# Nanobody replacements against a Shewanella rhodanese-like protein

The starting design is a 118-residue nanobody (VHH) that sits with its framework and CDR loops against a rhodanese-like domain-containing protein from Shewanella.

Target sequence: MQTMPAVEVELASKAQCREWVCQKCQILDVRGEAEFAADHYPGALNIPLDRLADWARQQNCKAPLVLYCGKGIRAQMGINQLRDLGFTQLANGGSLAQLKETLG

Starting nanobody: QVQLQESGGGLVQPGGSLRLSCIASGRTFGILWMGWFRQVPGKERTFVSGIFISSDTEYYVNSVKGRFTISRDRAKNTVYLQMNSLKPEDTAVYYCAAEEFDDDDLYWGQGTQVTVSS

A model of the two together, with the target as the first chain:
């Protein structure tokens, strides 16, 4: 039984996530490599959070990105970092399970 | 299990400083990052700052950038939050948190009260 205190993250709405995935946005899994290898959203790139800044420096900062992780916390940390690097179209997809439920 | 114990909270005037400490013990080898959340009564816990153990990469919420500094002592499995230029809106219970590799759950300390009031 997971009895966790509620933690506030800036989750994107289901409608926002669906809209951006329909526009073929990039989906980033910011979990570790072992977590990604065990299961991940089809087509997602695995960019572990502590390597995200290096990856981002080679990207177009206007491209829409959806980030997800285990609970959305690492995704929110990554989104805050990418905003500092000039990214403007960012969505927090929450957990892998939430993303699968939202996008199918 | 990892176990977290905070200390360093207290009452301070606006503009003052406090240093929070969090000691990790038990099964610590799998920790990805340690950090701090804070909670005002009636609201959810919100992220304040975190540090990745392998890289020492620091993360901050915008409202504390330039005022708070996270650091760690590798020899003591301890993470610190230096809080400078404190404001009344920083008043909260501060919780140490850790996320382990391959675990979706956060581990939490018991919390330490920080009160900023004139």
């Amino acid at each position: 039984m997971q009895t966790m205190p509620a933690v506030e993250v800036e989750l994107a709405s289901k409608a926002q996530c669906r809209e951006w995935v329909c526009q073929k946005c990039q989906i980033l899994d910011v979990r570790g490599e072992a977590e990604f290898a065990a299961d991940h959203y089809p087509g997602a790139l695995n960019i572990p959070l502590d390597r995200l800044a290096d990856w981002a420096r080679q990207q177009n900062c206007k491209a829409p990105l959806v980030l997800y992780c285990g609970k959305g916390i690492r995704a929110q940390m990554g989104i805050n970092q990418l905003r500092d690097l000039g990214f403007t179209q960012l969505a927090n997809g929450g957990s892998l399970a939430q993303l699968k439920e939202t996008l199918g | 299990q990892v176990q977290l114990q905070e200390s360093g909270g207290g009452l301070v005037q606006p503009g003052g400083s406090l240093r929070l400490s969090c000691i990790a013990s038990g099964r610590t080898f799998g920790i990805l990052w340690m950090g701090w959340f804070r909670q005002v009564p009636g609201k959810e816990r919100t992220f304040v700052s975190g540090i990745f153990i392998s890289s020492d990469t620091e993360y901050y919420v915008n409202s504390v950038k330039g005022r708070f500094t996270i650091s760690r002592d590798r020899a003591k499995n301890t993470v610190y939050l230096q809080m400078n230029s404190l404001k009344p809106e920083d008043t909260a219970v501060y919780y140490c948190a850790a996320e382990e590799f391959d675990d979706d759950d956060l581990y939490w300390g018991q919390g330490t009260q920080v009160t900023v009031s004139s």

Numbering runs sequentially along each chain, with no antibody scheme, and target residues are marked as such. Framework residues 44–46 lie along target residues 5–8. Trp33, Phe37 and Phe47 cover target Ile73 and Met77, while CDR2 meets target Leu49 and Asp50. Glu99 forms a salt bridge with target Arg74, and Lys65 forms another with target Asp84.

All structures and binding effects here come from computation rather than experiment. Each mutant is made from and compared with the reference, meaning the best design so far.

Mutant 1. Leu32Val/Phe52Leu/Asp105Glu is predicted to stabilize the complex and becomes the reference. The shorter Val32 draws back from target Arg74, which Trp33 now contacts, and Phe101 gains contact with target Glu35. Leu52 covers target Leu49 and Asp50 as the phenylalanine did, so an aromatic ring seems unnecessary there. Glu105 leaves target Met4 and only brushes target Gln2 and Lys71, while Glu44 loses a hydrogen bond. The gain cannot be assigned to any one replacement.

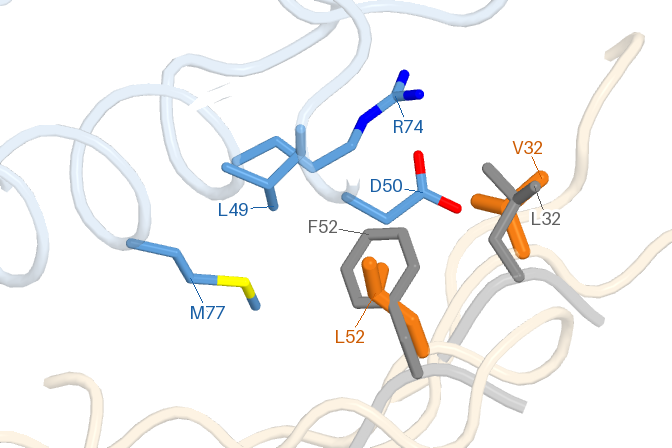
Phe52Leu and Leu32Val with target Leu49, Asp50, Arg74 and Met77, showing old side chains in gray, new ones in orange and target residues in blue. Here and below, any dashes link polar atoms that lie close in one sampled model; the text goes by what most predictions agree on, which may be fewer bonds.

Mutant 2. Asp104Glu/Glu105Arg/Leu106Arg is computed to be unfavorable. Arg106 keeps the leucine's contact with target Ile73 but not with target Met4, Arg105 has no lasting contact, and Glu104 stays at the edge of target Lys71. Glu44 regains its hydrogen bond, but Glu99 loses its salt bridge to target Arg74. The added arginines may be poorly suited to this positively charged patch.

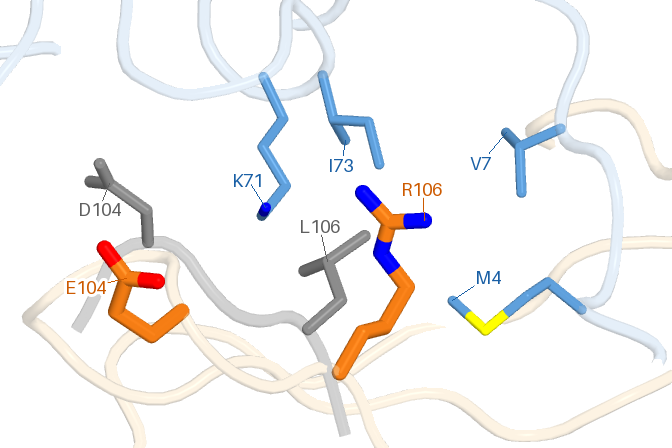
Leu106Arg and Asp104Glu with target Met4, Val7, Lys71 and Ile73.

Mutant 3. Phe101Leu is predicted to be advantageous and is carried forward. In CDR3, the phenylalanine rests against target Ala34 and Glu35, whereas the leucine meets only target Glu35. A smaller side chain may fit more easily here, but the contacts alone do not explain the gain.

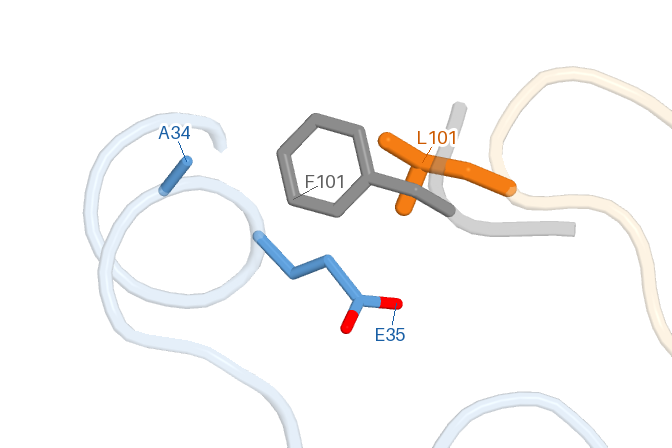
Phe101Leu with target Ala34 and Glu35.

Mutant 4. Gly50Ile/Leu52Phe/Asp103Gly is predicted to be severely damaging. The nanobody can no longer be placed reliably, so its new contacts are unknown. In the reference, Gly50 lies just within reach of target Met77, and Asp103 makes a backbone hydrogen bond to target Lys71. Since the starting design accommodates Phe52, crowding by Ile50 or a loop loosened by Gly103 seems the likelier cause.

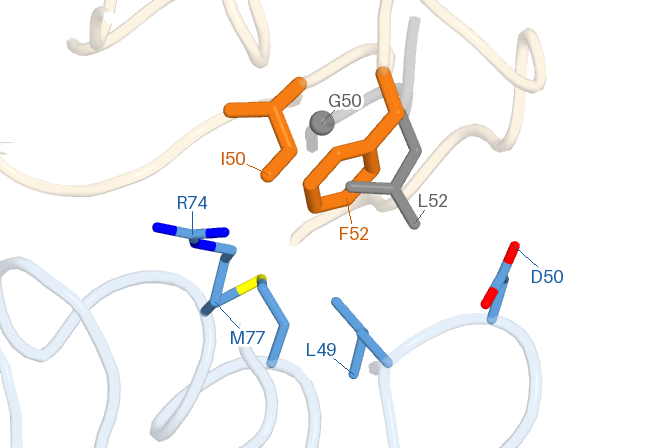
Leu52Phe and Gly50Ile with target Leu49, Asp50, Arg74 and Met77.

Mutant 5. Ser54Arg/Tyr59Arg/Glu99Tyr/Asp104Leu is predicted to destabilize the complex greatly, and its binding geometry is uncertain. In the reference, Tyr59 hydrogen-bonds to the backbone of target Leu49 and lies against target Met77, while Glu99 pairs with target Lys71 and Arg74. Removing both probably costs more than changing the peripheral Ser54 and Asp104, though the effects cannot be separated.

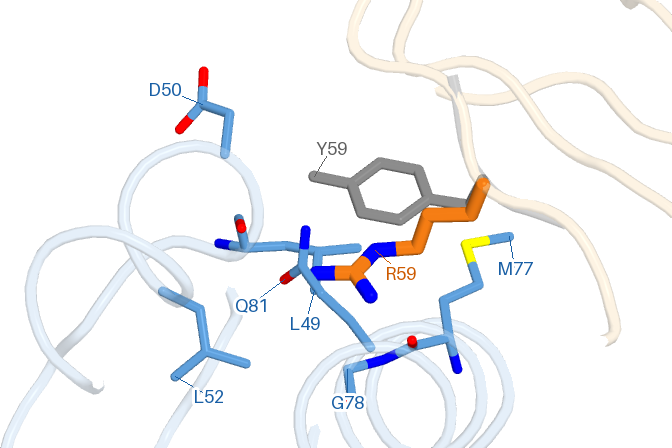
Tyr59Arg, overlaid on the reference pose, with target Leu49, Asp50, Leu52, Met77, Gly78 and Gln81.

Mutant 6. Asp104Lys is predicted to be tolerated, with no clear gain, so the reference stays. The aspartate only grazes target Lys71, while the lysine makes a backbone hydrogen bond to it. Glu99 loses its salt bridge to the same residue. Even a charge reversal thus seems to matter little here.

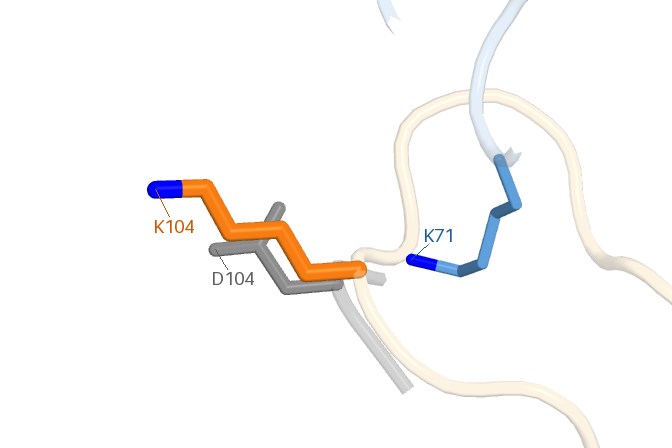
Asp104Lys with target Lys71.

Mutant 7. Asp104Asn is computed to be neutral and is not kept. The uncharged amide lightly touches target Glu35, Gly70, Lys71 and Arg74. Target Lys71 loses its salt bridge with Glu99 and its hydrogen bond with Asp103, which suggests that these particular links are dispensable.

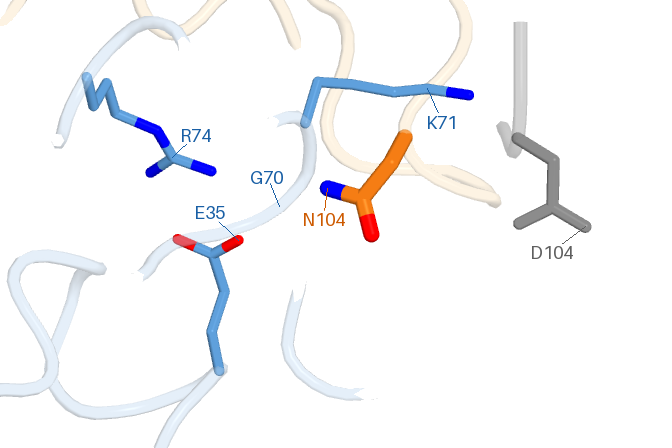
Asp104Asn with target Glu35, Gly70, Lys71 and Arg74.

Mutant 8. Tyr59Met/Glu99His/Leu101Met/Asp103Glu is computed to be highly unfavorable. No dependable arrangement of the two chains emerges. Methionine lacks the hydroxyl of Tyr59, and histidine lacks the negative charge that suits Glu99 to target Lys71 and Arg74. The replacements at 101 and 103 are chemically milder but may contribute.

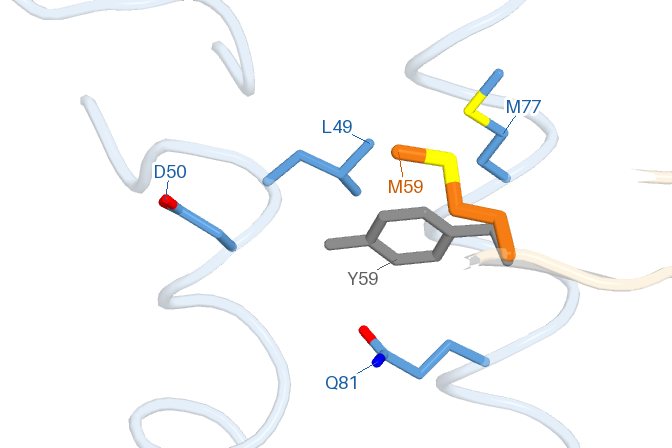
Tyr59Met, overlaid on the reference pose, with target Leu49, Asp50, Met77 and Gln81.

Mutant 9. Tyr59Leu is predicted to destabilize the complex. Leucine still meets target Leu49 and Met77 and also contacts target Gln81, but the hydrogen bond to the target backbone is gone. Phe37 also loses contact with target Ile73. Hydrophobic contact alone apparently cannot stand in for the tyrosine.

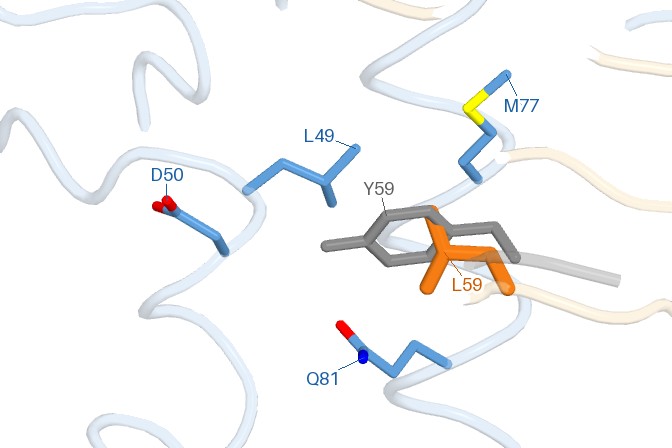
Tyr59Leu with target Leu49, Asp50, Met77 and Gln81.

Mutant 10. Leu106Val is computed to be favorable, giving a new reference. Valine keeps the leucine's contacts with target Lys71 and Ile73 and adds target Met4. Asp104 takes over the salt bridge to target Lys71 from Glu99, and Asp103 loses its hydrogen bond. The compact side chain may let CDR3 settle better against this patch.

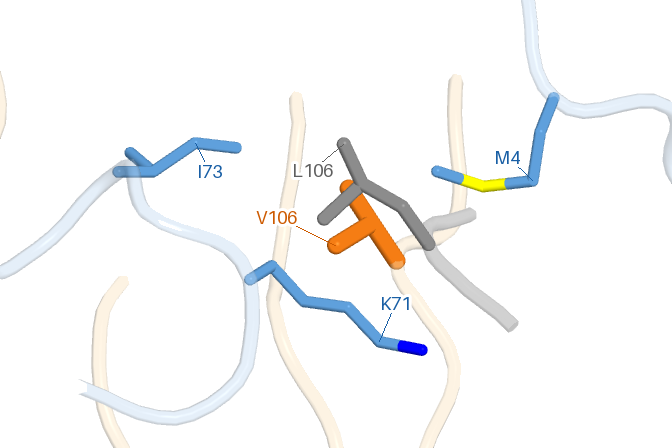
Leu106Val with target Met4, Lys71 and Ile73.

Mutant 11. Ser54Ala/Tyr59Lys/Glu99Phe/Leu101Phe is predicted to be very damaging. The model cannot settle on how the chains meet. The mutant gives up the Tyr59 hydroxyl and the Glu99 charge facing target Arg74, and it reverses the gain of mutant 3. As in mutants 5 and 8, positions 59 and 99 change together, so the share due to Glu99 is unknown.

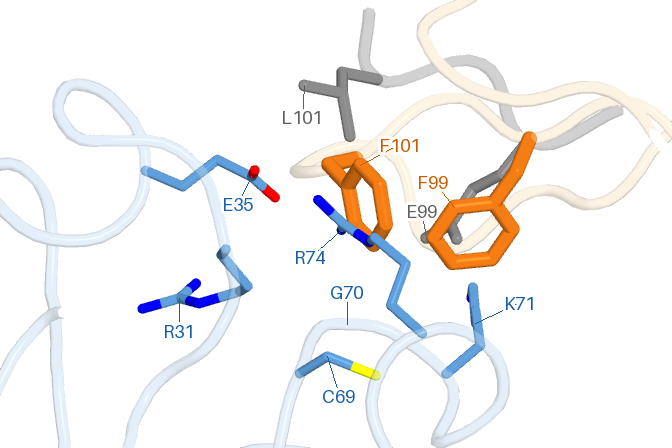
Leu101Phe and Glu99Phe, overlaid on the reference pose, with target Arg31, Glu35, Cys69, Gly70, Lys71 and Arg74.

Mutant 12. Ile31Thr/Thr57Ser/Glu100Ser/Asp102Val is predicted to stabilize the complex, and all four replacements are kept. Positions 31, 100 and 102 make no persistent target contact before or after, and position 57 only skims target Asp50 in either form. Framework Asn62 gains a hydrogen bond to target Asp84. The benefit may be indirect, through loop shape or reduced negative charge.

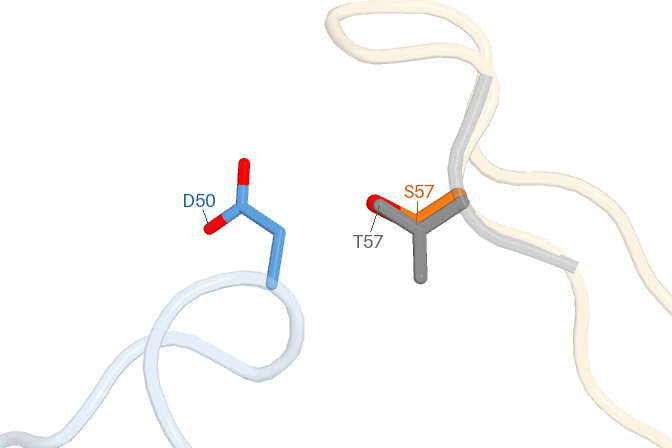
Thr57Ser with target Asp50.

Mutant 13. Phe29Ser/Ser54Glu/Asp104Lys/Val106Leu is predicted to be tolerated without improving on the reference. Position 29 stays off the target, and Glu54 loses the serine's slight contact with target Asp50. Lys104 keeps the backbone hydrogen bond to target Lys71 but not the salt bridge, and Leu106 contacts target Ile73 instead of target Lys71. The contacts do not show why undoing mutant 10 costs nothing evident in this combination.

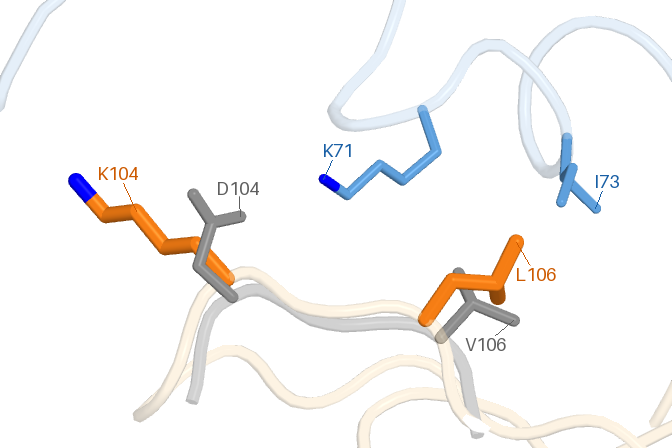
Val106Leu and Asp104Lys with target Lys71 and Ile73.

Mutant 14. Ser57Glu is computed to make little difference and is not adopted. Like the serine, the glutamate only brushes target Asp50, and it also just reaches target Gln81. Elsewhere, Glu44 loses contact with target Val7. Position 57 is probably exposed enough to hold an acid near another acid.

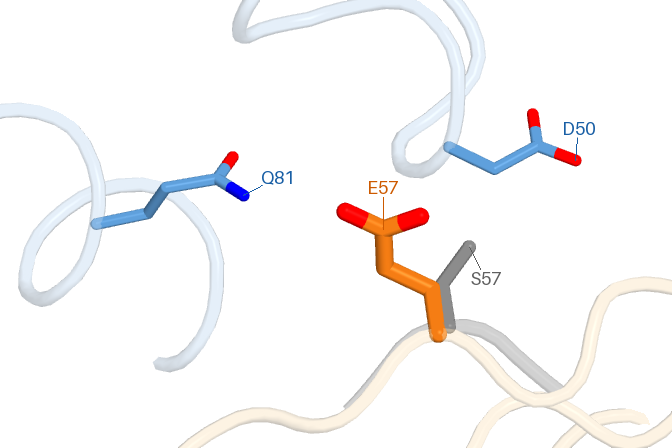
Ser57Glu with target Asp50 and Gln81.

Mutant 15. Tyr59Trp is predicted to be damaging. The larger ring covers the same target Leu49, Met77 and Gln81 but makes no hydrogen bond to the target backbone. Ser57 gains a hydrogen bond to target Asp50, while Leu52 and Ser55 lose their packing against it. Together with mutant 9, this suggests that the site needs the tyrosine hydroxyl as well as a nonpolar surface.

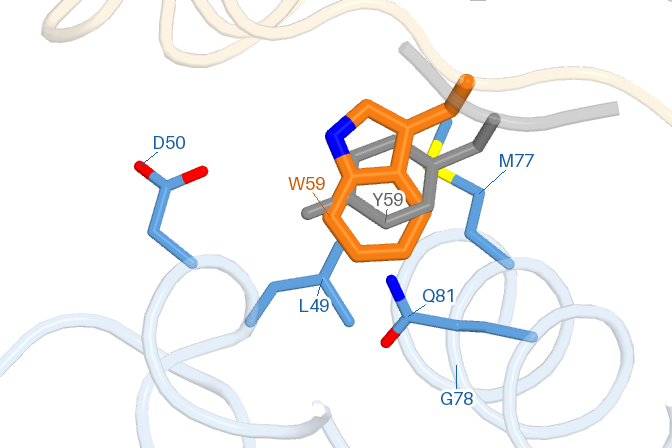
Tyr59Trp with target Leu49, Asp50, Met77, Gly78 and Gln81.

Mutant 16. Ser54Asp/Ser100Asp/Asp104Pro/Val106Asp is computed to be unfavorable. The salt bridge to target Lys71 passes from position 104 to Asp106, while Pro104 keeps the backbone hydrogen bond. Asp100 comes just within range of target Lys71, Asp54 drifts from target Asp50, and Glu44 loses its hold on target Glu8. Placing a charge at 106, near target Ile73, may be costly, although no mutant tests this alone.

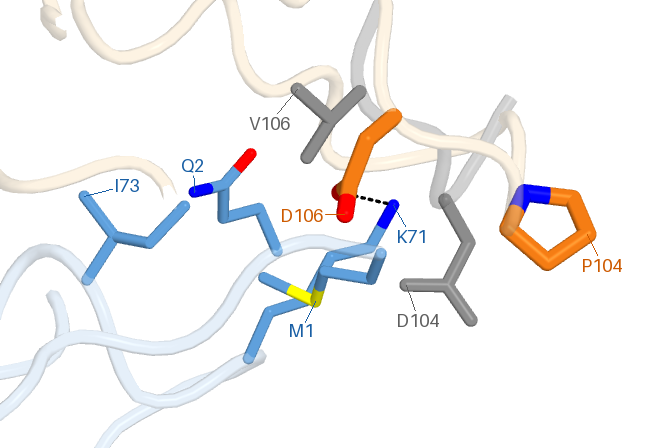
Val106Asp and Asp104Pro with target Met1, Gln2, Lys71 and Ile73.

The best design overall is mutant 12, which also carries the replacements of mutants 1, 3 and 10. It is predicted to form a much more stable complex than the starting design, with a confidently modelled interface.

Final nanobody: QVQLQESGGGLVQPGGSLRLSCIASGRTFGTVWMGWFRQVPGKERTFVSGILISSDSEYYVNSVKGRFTISRDRAKNTVYLQMNSLKPEDTAVYYCAAESLVDDEVYWGQGTQVTVSS

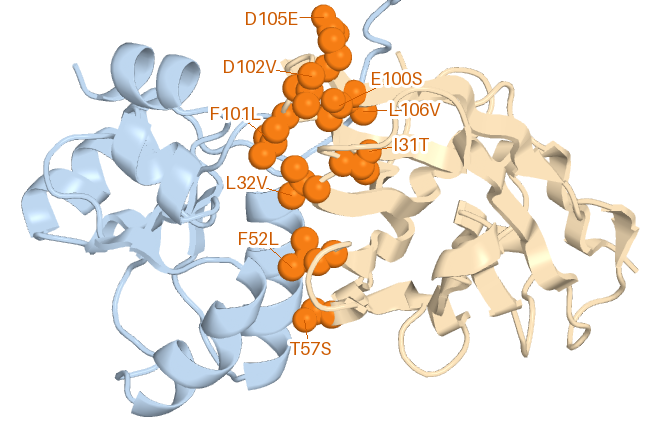
The final complex, with the target in pale blue, the nanobody in pale orange and side chains that differ from the start as orange spheres.

Against this target, the predictions favor a hydrophobic center of Trp33, Phe37 and Phe47 over target Ile73 and Met77, with framework residues 44–46 and Trp108 along the target's N-terminal loop. Lys65 and Asn62 supply polar partners for target Asp84. These positions are never varied, so their roles are inferred from contacts.

The clearest preference is for tyrosine at 59, which combines nonpolar contact with a hydrogen bond to the backbone of target Leu49. An acid at 99 facing target Arg74 also appears useful, though it is never changed alone. Modest aliphatic side chains are favored at 101 and 106, where leucine and valine each bring a predicted gain, and they also suit 32 and 52. Positions 57 and 104 accept varied polar side chains.

The predictions argue against replacing Tyr59, especially together with Glu99. On the weaker evidence of combined replacements, they also argue against bulk at 50 and either charge at 106.